# Reading a helical interface on a cyclic nucleotide-binding domain

The surface this binder covers is mostly helical and largely greasy, with charged side chains around the oily patches. It belongs to a cyclic nucleotide-binding domain-containing protein from Chloroflexota, and the binder is a small protein of 64 residues. Every structure and outcome described here is computed, not measured, and whether any of these designs really binds is unknown.

Target sequence: MVTIDSLRRVEILIGLTDAQLARVAAISQEKVYNAGEIIVREREPSTEIYIIHSGSTEVQLSGTRVTAETLAAPGPQAIISLGQGQVFGEMALIDRGPRSATVCCKVDGTQVYVLRRDDFIQLCEQDTDIGYKVMHNLAADLSFKLRHSNLSWDSG

Starting binder sequence: SSSEPPSKEEYIEMLKLLAEIAKELGESLSFIMWFFIYMGEKHPEAFREALKILKEAYEEMKKQ

Modelled complex:
Amino acid sequence: MVTIDSLRRVEILIGLTDAQLARVAAISQEKVYNAGEIIVREREPSTEIYIIHSGSTEVQLSGTRVTAETLAAPGPQAIISLGQGQVFGEMALIDRGPRSATVCCKVDGTQVYVLRRDDFIQLCEQDTDIGYKVMHNLAADLSFKLRHSNLSWDSG
Amino acid sequence: SSSEPPSKEEYIEMLKLLAEIAKELGESLSFIMWFFIYMGEKHPEAFREALKILKEAYEEMKKQ
């Protein structure tokens, strides 16, 4: 079952009330995947937002935007792991890969929350406070990343 | 006081800004661009606040 506690950790949902999180939960479904299962395929249309509740997935990144012939001959694609609270699919705000990346399950029993993009958009339209908070959270996340994109961490 | 939908100029400004941010972060922001444009008419105040936040952060980053 999709829980409010699970949704509280999701960046785009920060600041939503318990009642608002319950509305997001109501349009979400829990799915369980096992290692090796493909959740999202590269270049297929996706209308769903995926939130990892527990477990792990792998994102296979297409290396470059050059032709397929250039990439077909050379070595392995880069792989990124996603874990609890991370999002992929249509709302890949914190997904480190391009939108046209294949995502597969890495560990057995990975629990994922799935919601349709259109249902989420409709919720934002119906509750202006949710829509406001989500747009604000997206901007705030980008702002934080910009302000810290060139900072060196002082280890002293 | 800004309940009117974003102007064409405001949409262009947002898209240009997000394109520059995408370059700086090395990330694709295509979905965020779509989301902000699509939701801008529904939430014009949120759109303008987002634009202000991002402009200020981008200008601040450029000064460093």

On the target, M135, L138, L142 and L146 form a greasy strip, with K145 and R147 close by. R117, I121 and E125 lie on another helix of the site. The binder meets this surface with three helices. In the starting model, helix 1 places I21 and L25 near the target's L146, helix 2 offers a row of large side chains from F31 to K42, and helix 3 runs from A46 to M61 along the target's M135, A139 and R147.

Each mutant below is compared with the incumbent, the best design so far. The starting design is the first incumbent.

## Helix 1 and the loop after it

Should I expect L to I at position 29 to leave binding to the target intact, or change it?

Prediction: Change it, for the worse. The incumbent stays. Binder L29 sits in the loop after helix 1 and packs against the target's L142; I29 makes no lasting contact. The two side chains are equally greasy, so the likely reason is shape.

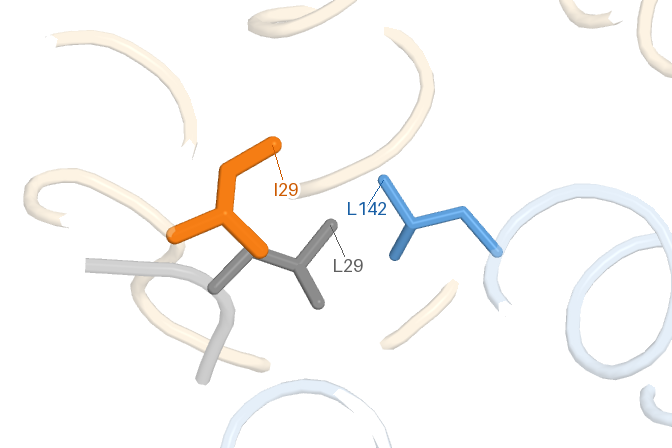
Close-up of L to I at position 29, with the old side chain gray, the new one orange and the target's L142 blue. These views use one predicted model apiece and draw its polar contacts as dashes; the text follows the consensus of the predictions, so the two can differ.

Do L to K at position 25 and Q to E at position 64, made together, reduce the binder's affinity for the target?

Prediction: Yes, they reduce it, by a large margin, and the incumbent stays. L25 on helix 1 packs against the target's K145 and L146, while Q64, near the end of the chain, only grazes R147. The mutant cannot be placed on the target with confidence. K25 probably suits this spot poorly, being positive beside the positive K145, but the paired change leaves the blame unsettled.

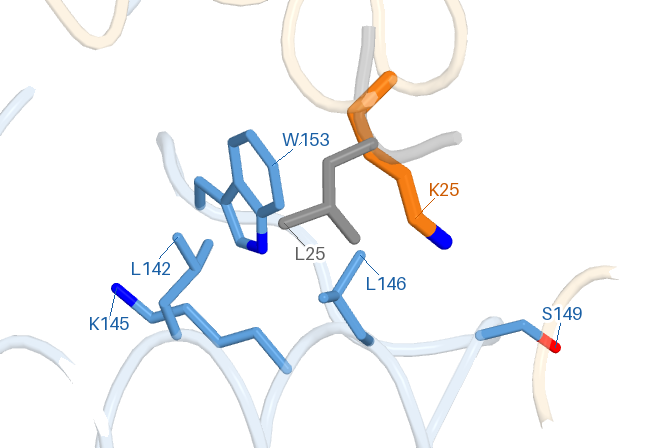
Close-up of L to K at position 25, with the target's L142, K145, L146, S149 and W153.

Does I to T at position 21 compromise recognition of the target?

Prediction: Yes, recognition is badly compromised, and the incumbent stays. I21 on helix 1 packs against the target's L146. With T21, the model no longer settles on a trustworthy placement. Threonine is smaller and more polar, so the likely loss is greasy surface against a greasy neighbor.

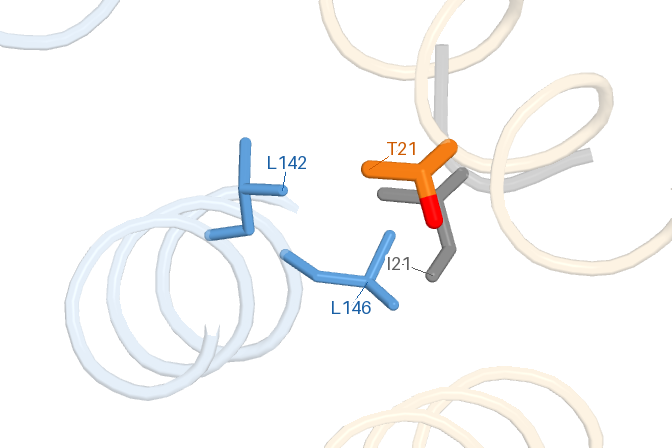
Close-up of I to T at position 21, with the target's L142 and L146.

What's the likely effect of S to D at position 28 together with Y to T at position 38?

Prediction: Likely a gain in binding, and this mutant becomes the incumbent. S28, in the loop before helix 2, had no steady contact; D28 lightly touches the target's M91, I94 and R99. Y38 on helix 2 gives up an H-bond to E125, and T38 only brushes that residue. D28's negative charge may suit the positive R99, but these contacts are thin and the two changes are not separated here.

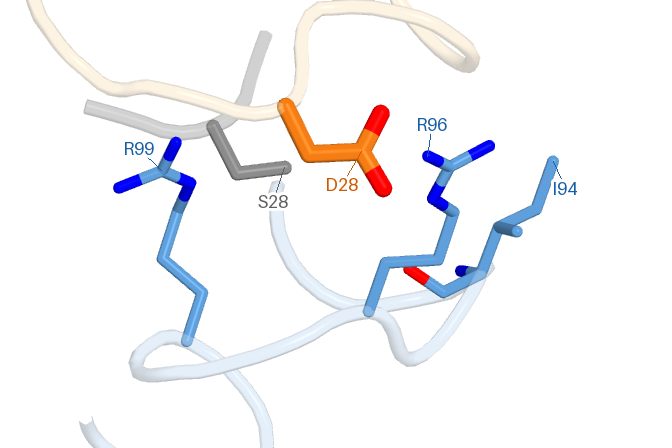
Close-up of S to D at position 28, with the target's I94, R96 and R99.

## The middle of helix 2 and the second loop

Should I expect F to L at position 35 to leave binding to the target intact, or change it?

Prediction: Change it, much for the worse. The incumbent stays. F35 on helix 2 packs against five target residues: I121, C124, V134, M135 and L138. L35 keeps only I121 and L138. Leucine is greasy but smaller and not aromatic, so it probably fills this pocket poorly. Elsewhere, the binder's E27 also loses its salt bridge with the target's K145.

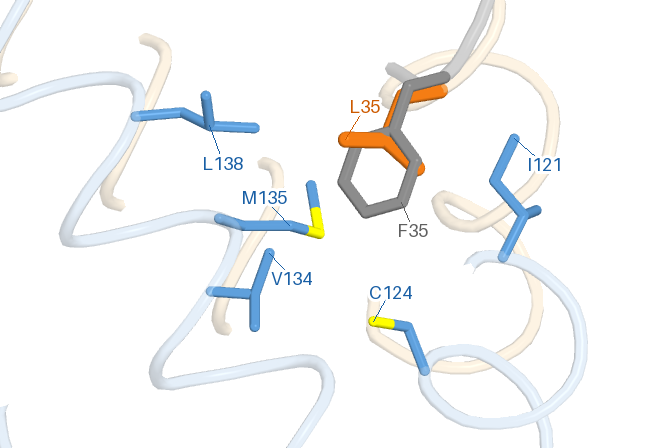
Close-up of F to L at position 35, with the target's I121, C124, V134, M135 and L138.

Does H to N at position 43 reduce the binder's affinity for the target?

Prediction: No, it raises it, and this mutant becomes the incumbent. H43, in the loop between helices 2 and 3, has side-chain H-bonds to the backbone of the target's C124 and T128, and packs on T128, G131 and M135. N43 keeps the T128 H-bond and packs on Y132 instead. A smaller polar side chain may simply fit better here, though the contact list alone, which gets shorter at this position, does not explain the gain.

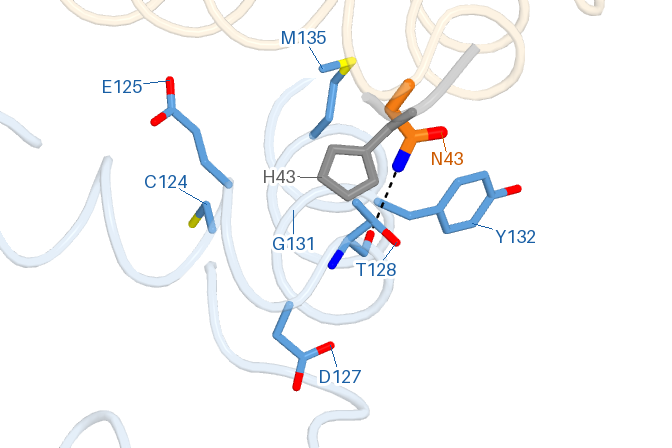
Close-up of H to N at position 43, with the target's C124, E125, D127, T128, G131, Y132 and M135.

## Helix 2 and helix 3 together

Does combining W to E at position 34 with M to F at position 61 compromise recognition of the target?

Prediction: No, recognition is unaffected, and the incumbent stays. W34 on helix 2 barely meets the target's I121; E34 forms a salt bridge with R117, as opposite charges should allow. On helix 3, M61 grazes L146, while F61 packs against it. The contacts look richer, yet they do not show up as a gain.

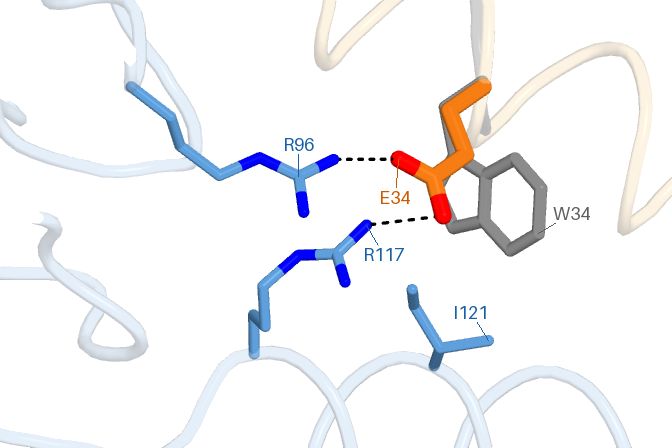
Close-up of W to E at position 34, with the target's R96, R117 and I121.

What's the likely effect of four changes at once: L to F at position 18, E to I at position 27, F to W at position 31 and A to M at position 50?

Prediction: Likely no real change, so the incumbent stays. F18 touches L142 as lightly as L18 did, and I27 adds only faint contacts. W31 still packs on the target's M91 and adds E90 and R117, while M50 spreads over Y132, M135, H136 and A139. Against that, N43 loses its T128 H-bond and its Y132 packing. The gains and losses may cancel, but the set cannot be untangled.

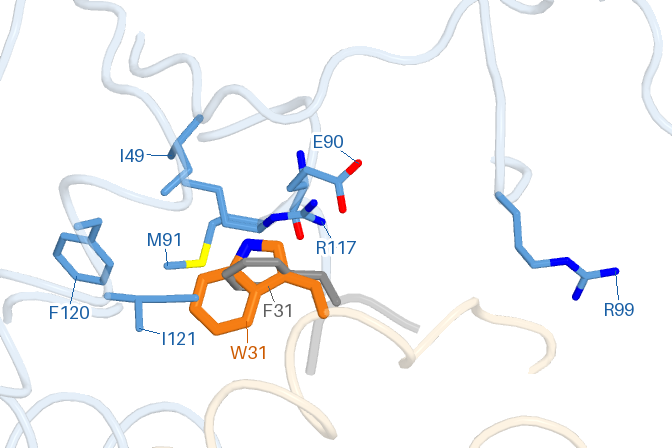
Close-up of F to W at position 31, with the target's I49, E90, M91, R99, R117, F120 and I121.

Should I expect A to G at position 57 to leave binding to the target intact, or change it?

Prediction: Leave it intact. The incumbent stays. A57 on helix 3 packs on the target's S143 and L146; G57 only skims S143, L146 and R147. Alanine's side chain is tiny, so there is probably little to lose, and E60 picks up packing on R147.

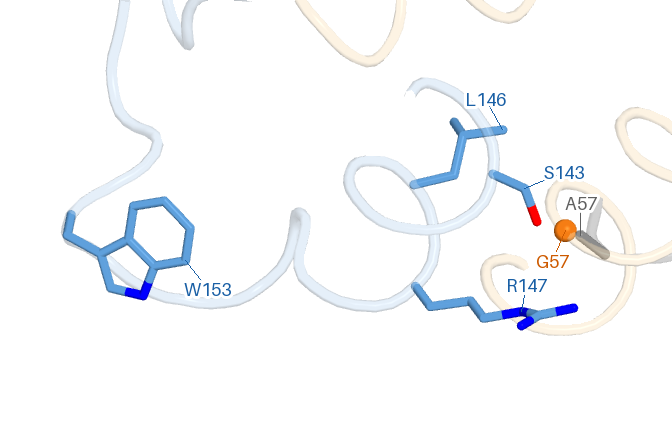
Close-up of A to G at position 57, with the target's S143, L146, R147 and W153.

## Helix 1 again

Do L to A at position 18, I to T at position 21, L to G at position 25 and S to A at position 30 together reduce the binder's affinity for the target?

Prediction: Yes, they reduce it, by a large margin, and the incumbent stays. The binder shifts on the target. T21 still packs on L142 and L146, but G25 only brushes K145, where L25 had packed on both K145 and L146. Positions 18 and 30 touch the target lightly before and after. Stripping greasy bulk from helix 1 is the likely problem, though no single change can be blamed.

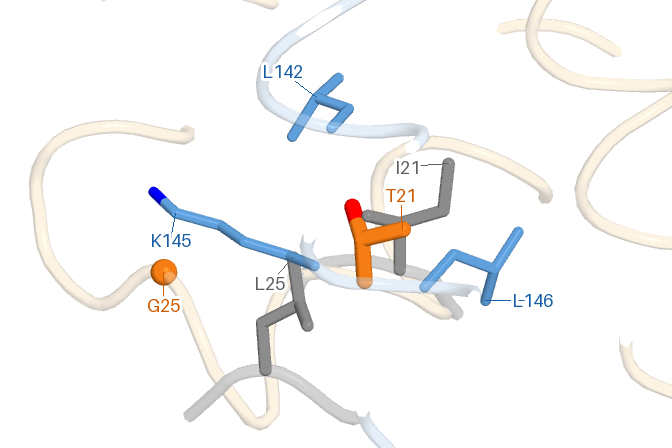
Close-up of L to G at position 25 and I to T at position 21, with the old binder laid onto the new pose and the target's L142, K145 and L146.

## The charged side of helix 2 and the end of helix 3

Does the set W to E at position 34, M to N at position 39, Y to E at position 58 and M to F at position 61 compromise recognition of the target?

Prediction: No, recognition improves, and this mutant becomes the incumbent. E34 pairs with the target's R117, despite sitting near the like-charged D118, and F61 packs on L146 and N150. N39 gives up greasy contacts with I121 and M135 but gains a side-chain H-bond to the backbone of E125. E58 barely touches L146, as Y58 did. The changes at 34 and 61 alone made no real difference to this same incumbent, so the gain seems to need N39, E58 or both; N39's polarity, suited to that H-bond, is the likelier clue.

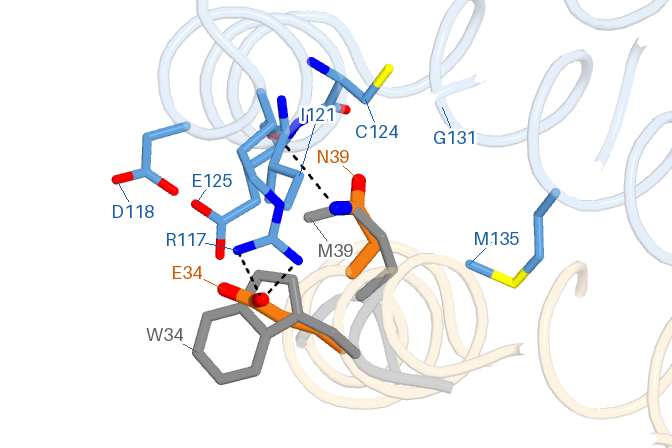
Close-up of M to N at position 39 and W to E at position 34, with the target's R117, D118, I121, C124, E125, G131 and M135.

What's the likely effect of T to R at position 38?

Prediction: Likely no real change, so the incumbent stays. T38 on helix 2 only brushes the target's I121 and E125. R38 forms salt bridges with D118 and E125 and packs on I121. Its positive charge suits those acidic neighbors, but the contacts do not explain why no gain follows.

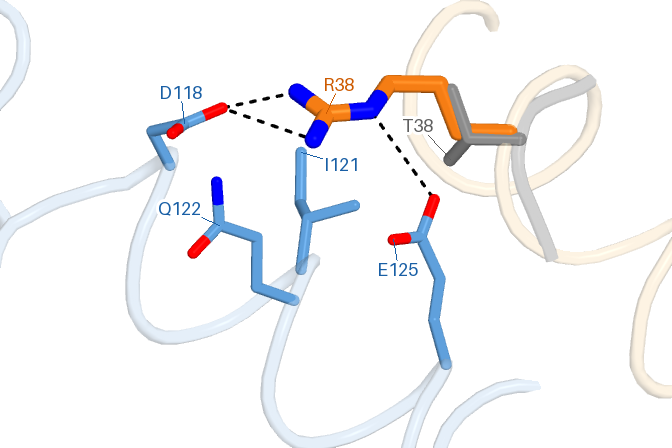
Close-up of T to R at position 38, with the target's D118, I121, Q122 and E125.

Should I expect K to L at position 42 with F to A at position 61 to leave binding to the target intact, or change it?

Prediction: Change it, for the worse. The incumbent stays. L42, at the end of helix 2, still packs on the target's E125 but lacks lysine's matching positive charge. On helix 3, A61 keeps L146 and loses N150. Either loss could matter, and the pair does not say which does.

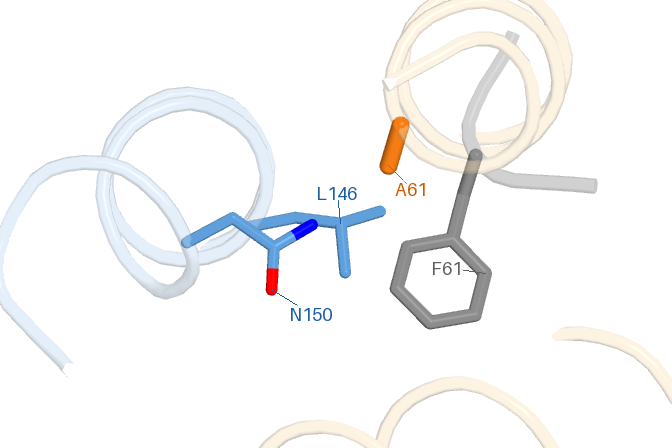
Close-up of F to A at position 61, with the target's L146 and N150.

## The first loop and the greasy core revisited

Does D to S at position 28 reduce the binder's affinity for the target?

Prediction: Yes, it reduces it, by a large margin, and the incumbent stays. D28 packs on the target's L93 in the incumbent; with S28, no reliable placement emerges. This change stands alone, so D28 matters in this design. Losing a negative charge near the target's R99 may contribute, but so slight a contact does not account for so large a drop.

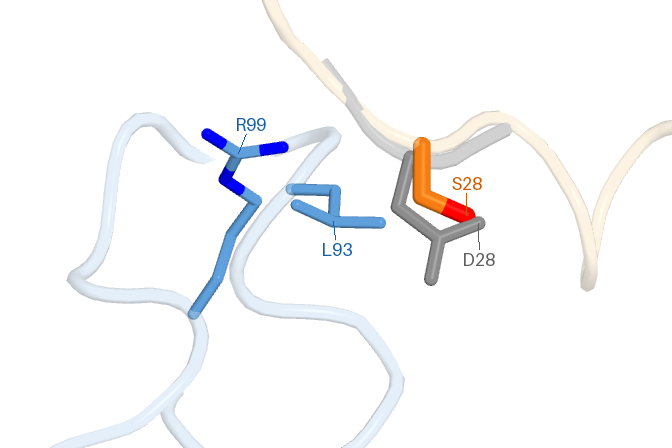
Close-up of D to S at position 28, with the variant laid onto the earlier design's pose and the target's L93 and R99.

Does F to L at position 31 together with L to Q at position 54 compromise recognition of the target?

Prediction: Yes, recognition is badly compromised, and the incumbent stays. F31 on helix 2 packs on the target's I94, R117, F120 and I121, and L54 on helix 3 packs on A139 and L142. The mutant has no dependable pose. Both changes cut into greasy contact, one by size and one by polarity, and their shares cannot be split.

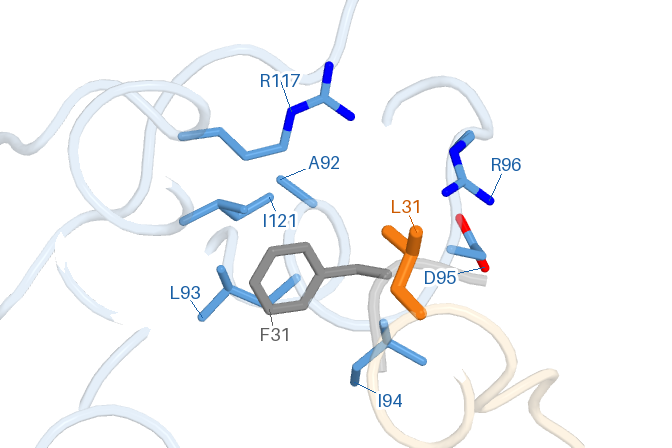
Close-up of F to L at position 31, with the target's A92, L93, I94, D95, R96, R117 and I121.

What's the likely effect of A to G at position 57, now tried in the newer incumbent?

Prediction: Likely no real change, so the incumbent stays. A57 packs on the target's S143, and G57 only skims S143, L146 and R147. As before, so small a side chain probably has little to give up. Q64 gains an H-bond to N150, without visible benefit.

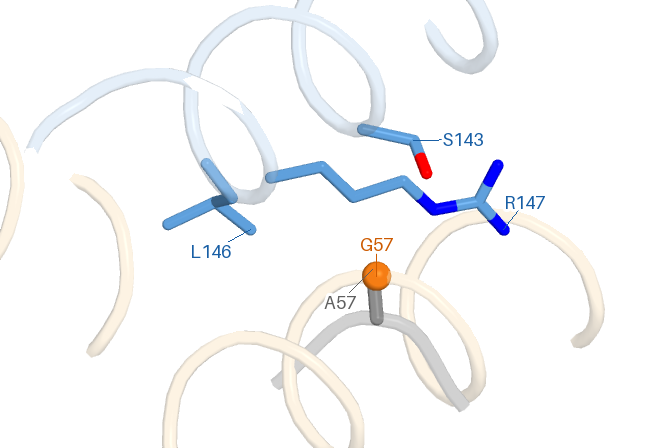
Close-up of A to G at position 57 in the newer incumbent, with the target's S143, L146 and R147.

Should I expect I to R at position 32 and I to R at position 53 to leave binding to the target intact, or change it?

Prediction: Change it, for the worse. The incumbent stays. R32 on helix 2 gains salt bridges with the target's E90 and D141 and still packs on L138 and L142, but it loses I94 and comes close to the like-charged K145. R53 on helix 3 keeps A139 and adds S143. Putting charge into a greasy area probably costs more than the new pairs return, though the two changes are not separated.

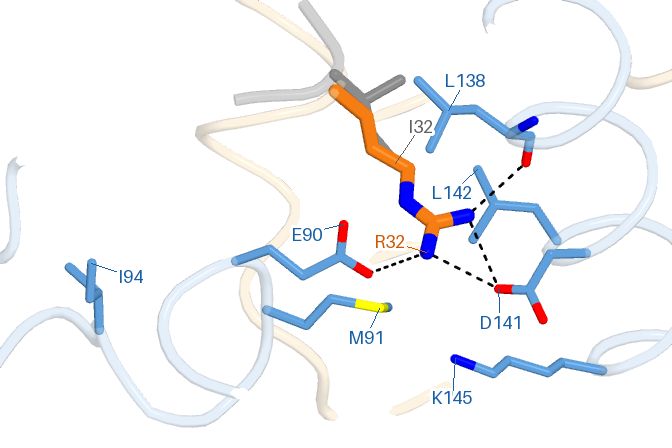
Close-up of I to R at position 32, with the target's E90, M91, I94, L138, D141, L142 and K145.

## The design that remains

The overall best is the last incumbent, carrying D28, E34, T38, N39, N43, E58 and F61. It is predicted to bind far better than the starting design, with a confidently modelled interface.

Final binder sequence: SSSEPPSKEEYIEMLKLLAEIAKELGEDLSFIMEFFITNGEKNPEAFREALKILKEAEEEFKKQ

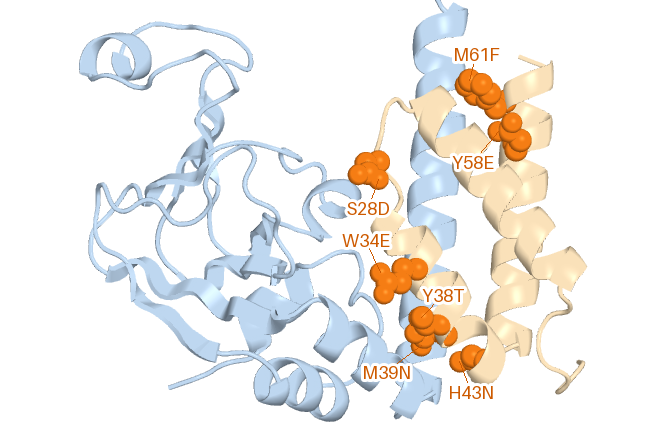
The whole final complex, with the target pale blue, the binder pale orange and the side chains that differ from the start shown as orange spheres.

## What this target wants from a binder

The predictions favor a greasy core that is shaped as well as oily. F35 is the clearest case: it fills the pocket around the target's V134, M135 and L138, and leucine does not replace it. I21 and L29 also look hard to swap, even for similar side chains. L25, F31, I32 and L54 appear to want greasy residues too, but they were only changed in company, so that advice is softer. At position 31, tryptophan was tolerated within a group, while leucine appeared in a failing pair.

Around this core, the predictions favor small, well-placed polar groups: N43 near T128 and Y132, and probably N39 beside E125. D28 is strongly preferred over serine in the later design, for reasons the contacts only partly show. E34 suits R117, and F61 suits L146 and N150, but those two together brought no gain by themselves.

Some positions are forgiving. Position 57 accepts alanine or glycine, and position 38 accepts threonine or arginine. What the predictions advise against is thinning out helix 1, putting charge into the greasy strip, and assuming that an extra salt bridge must mean tighter binding.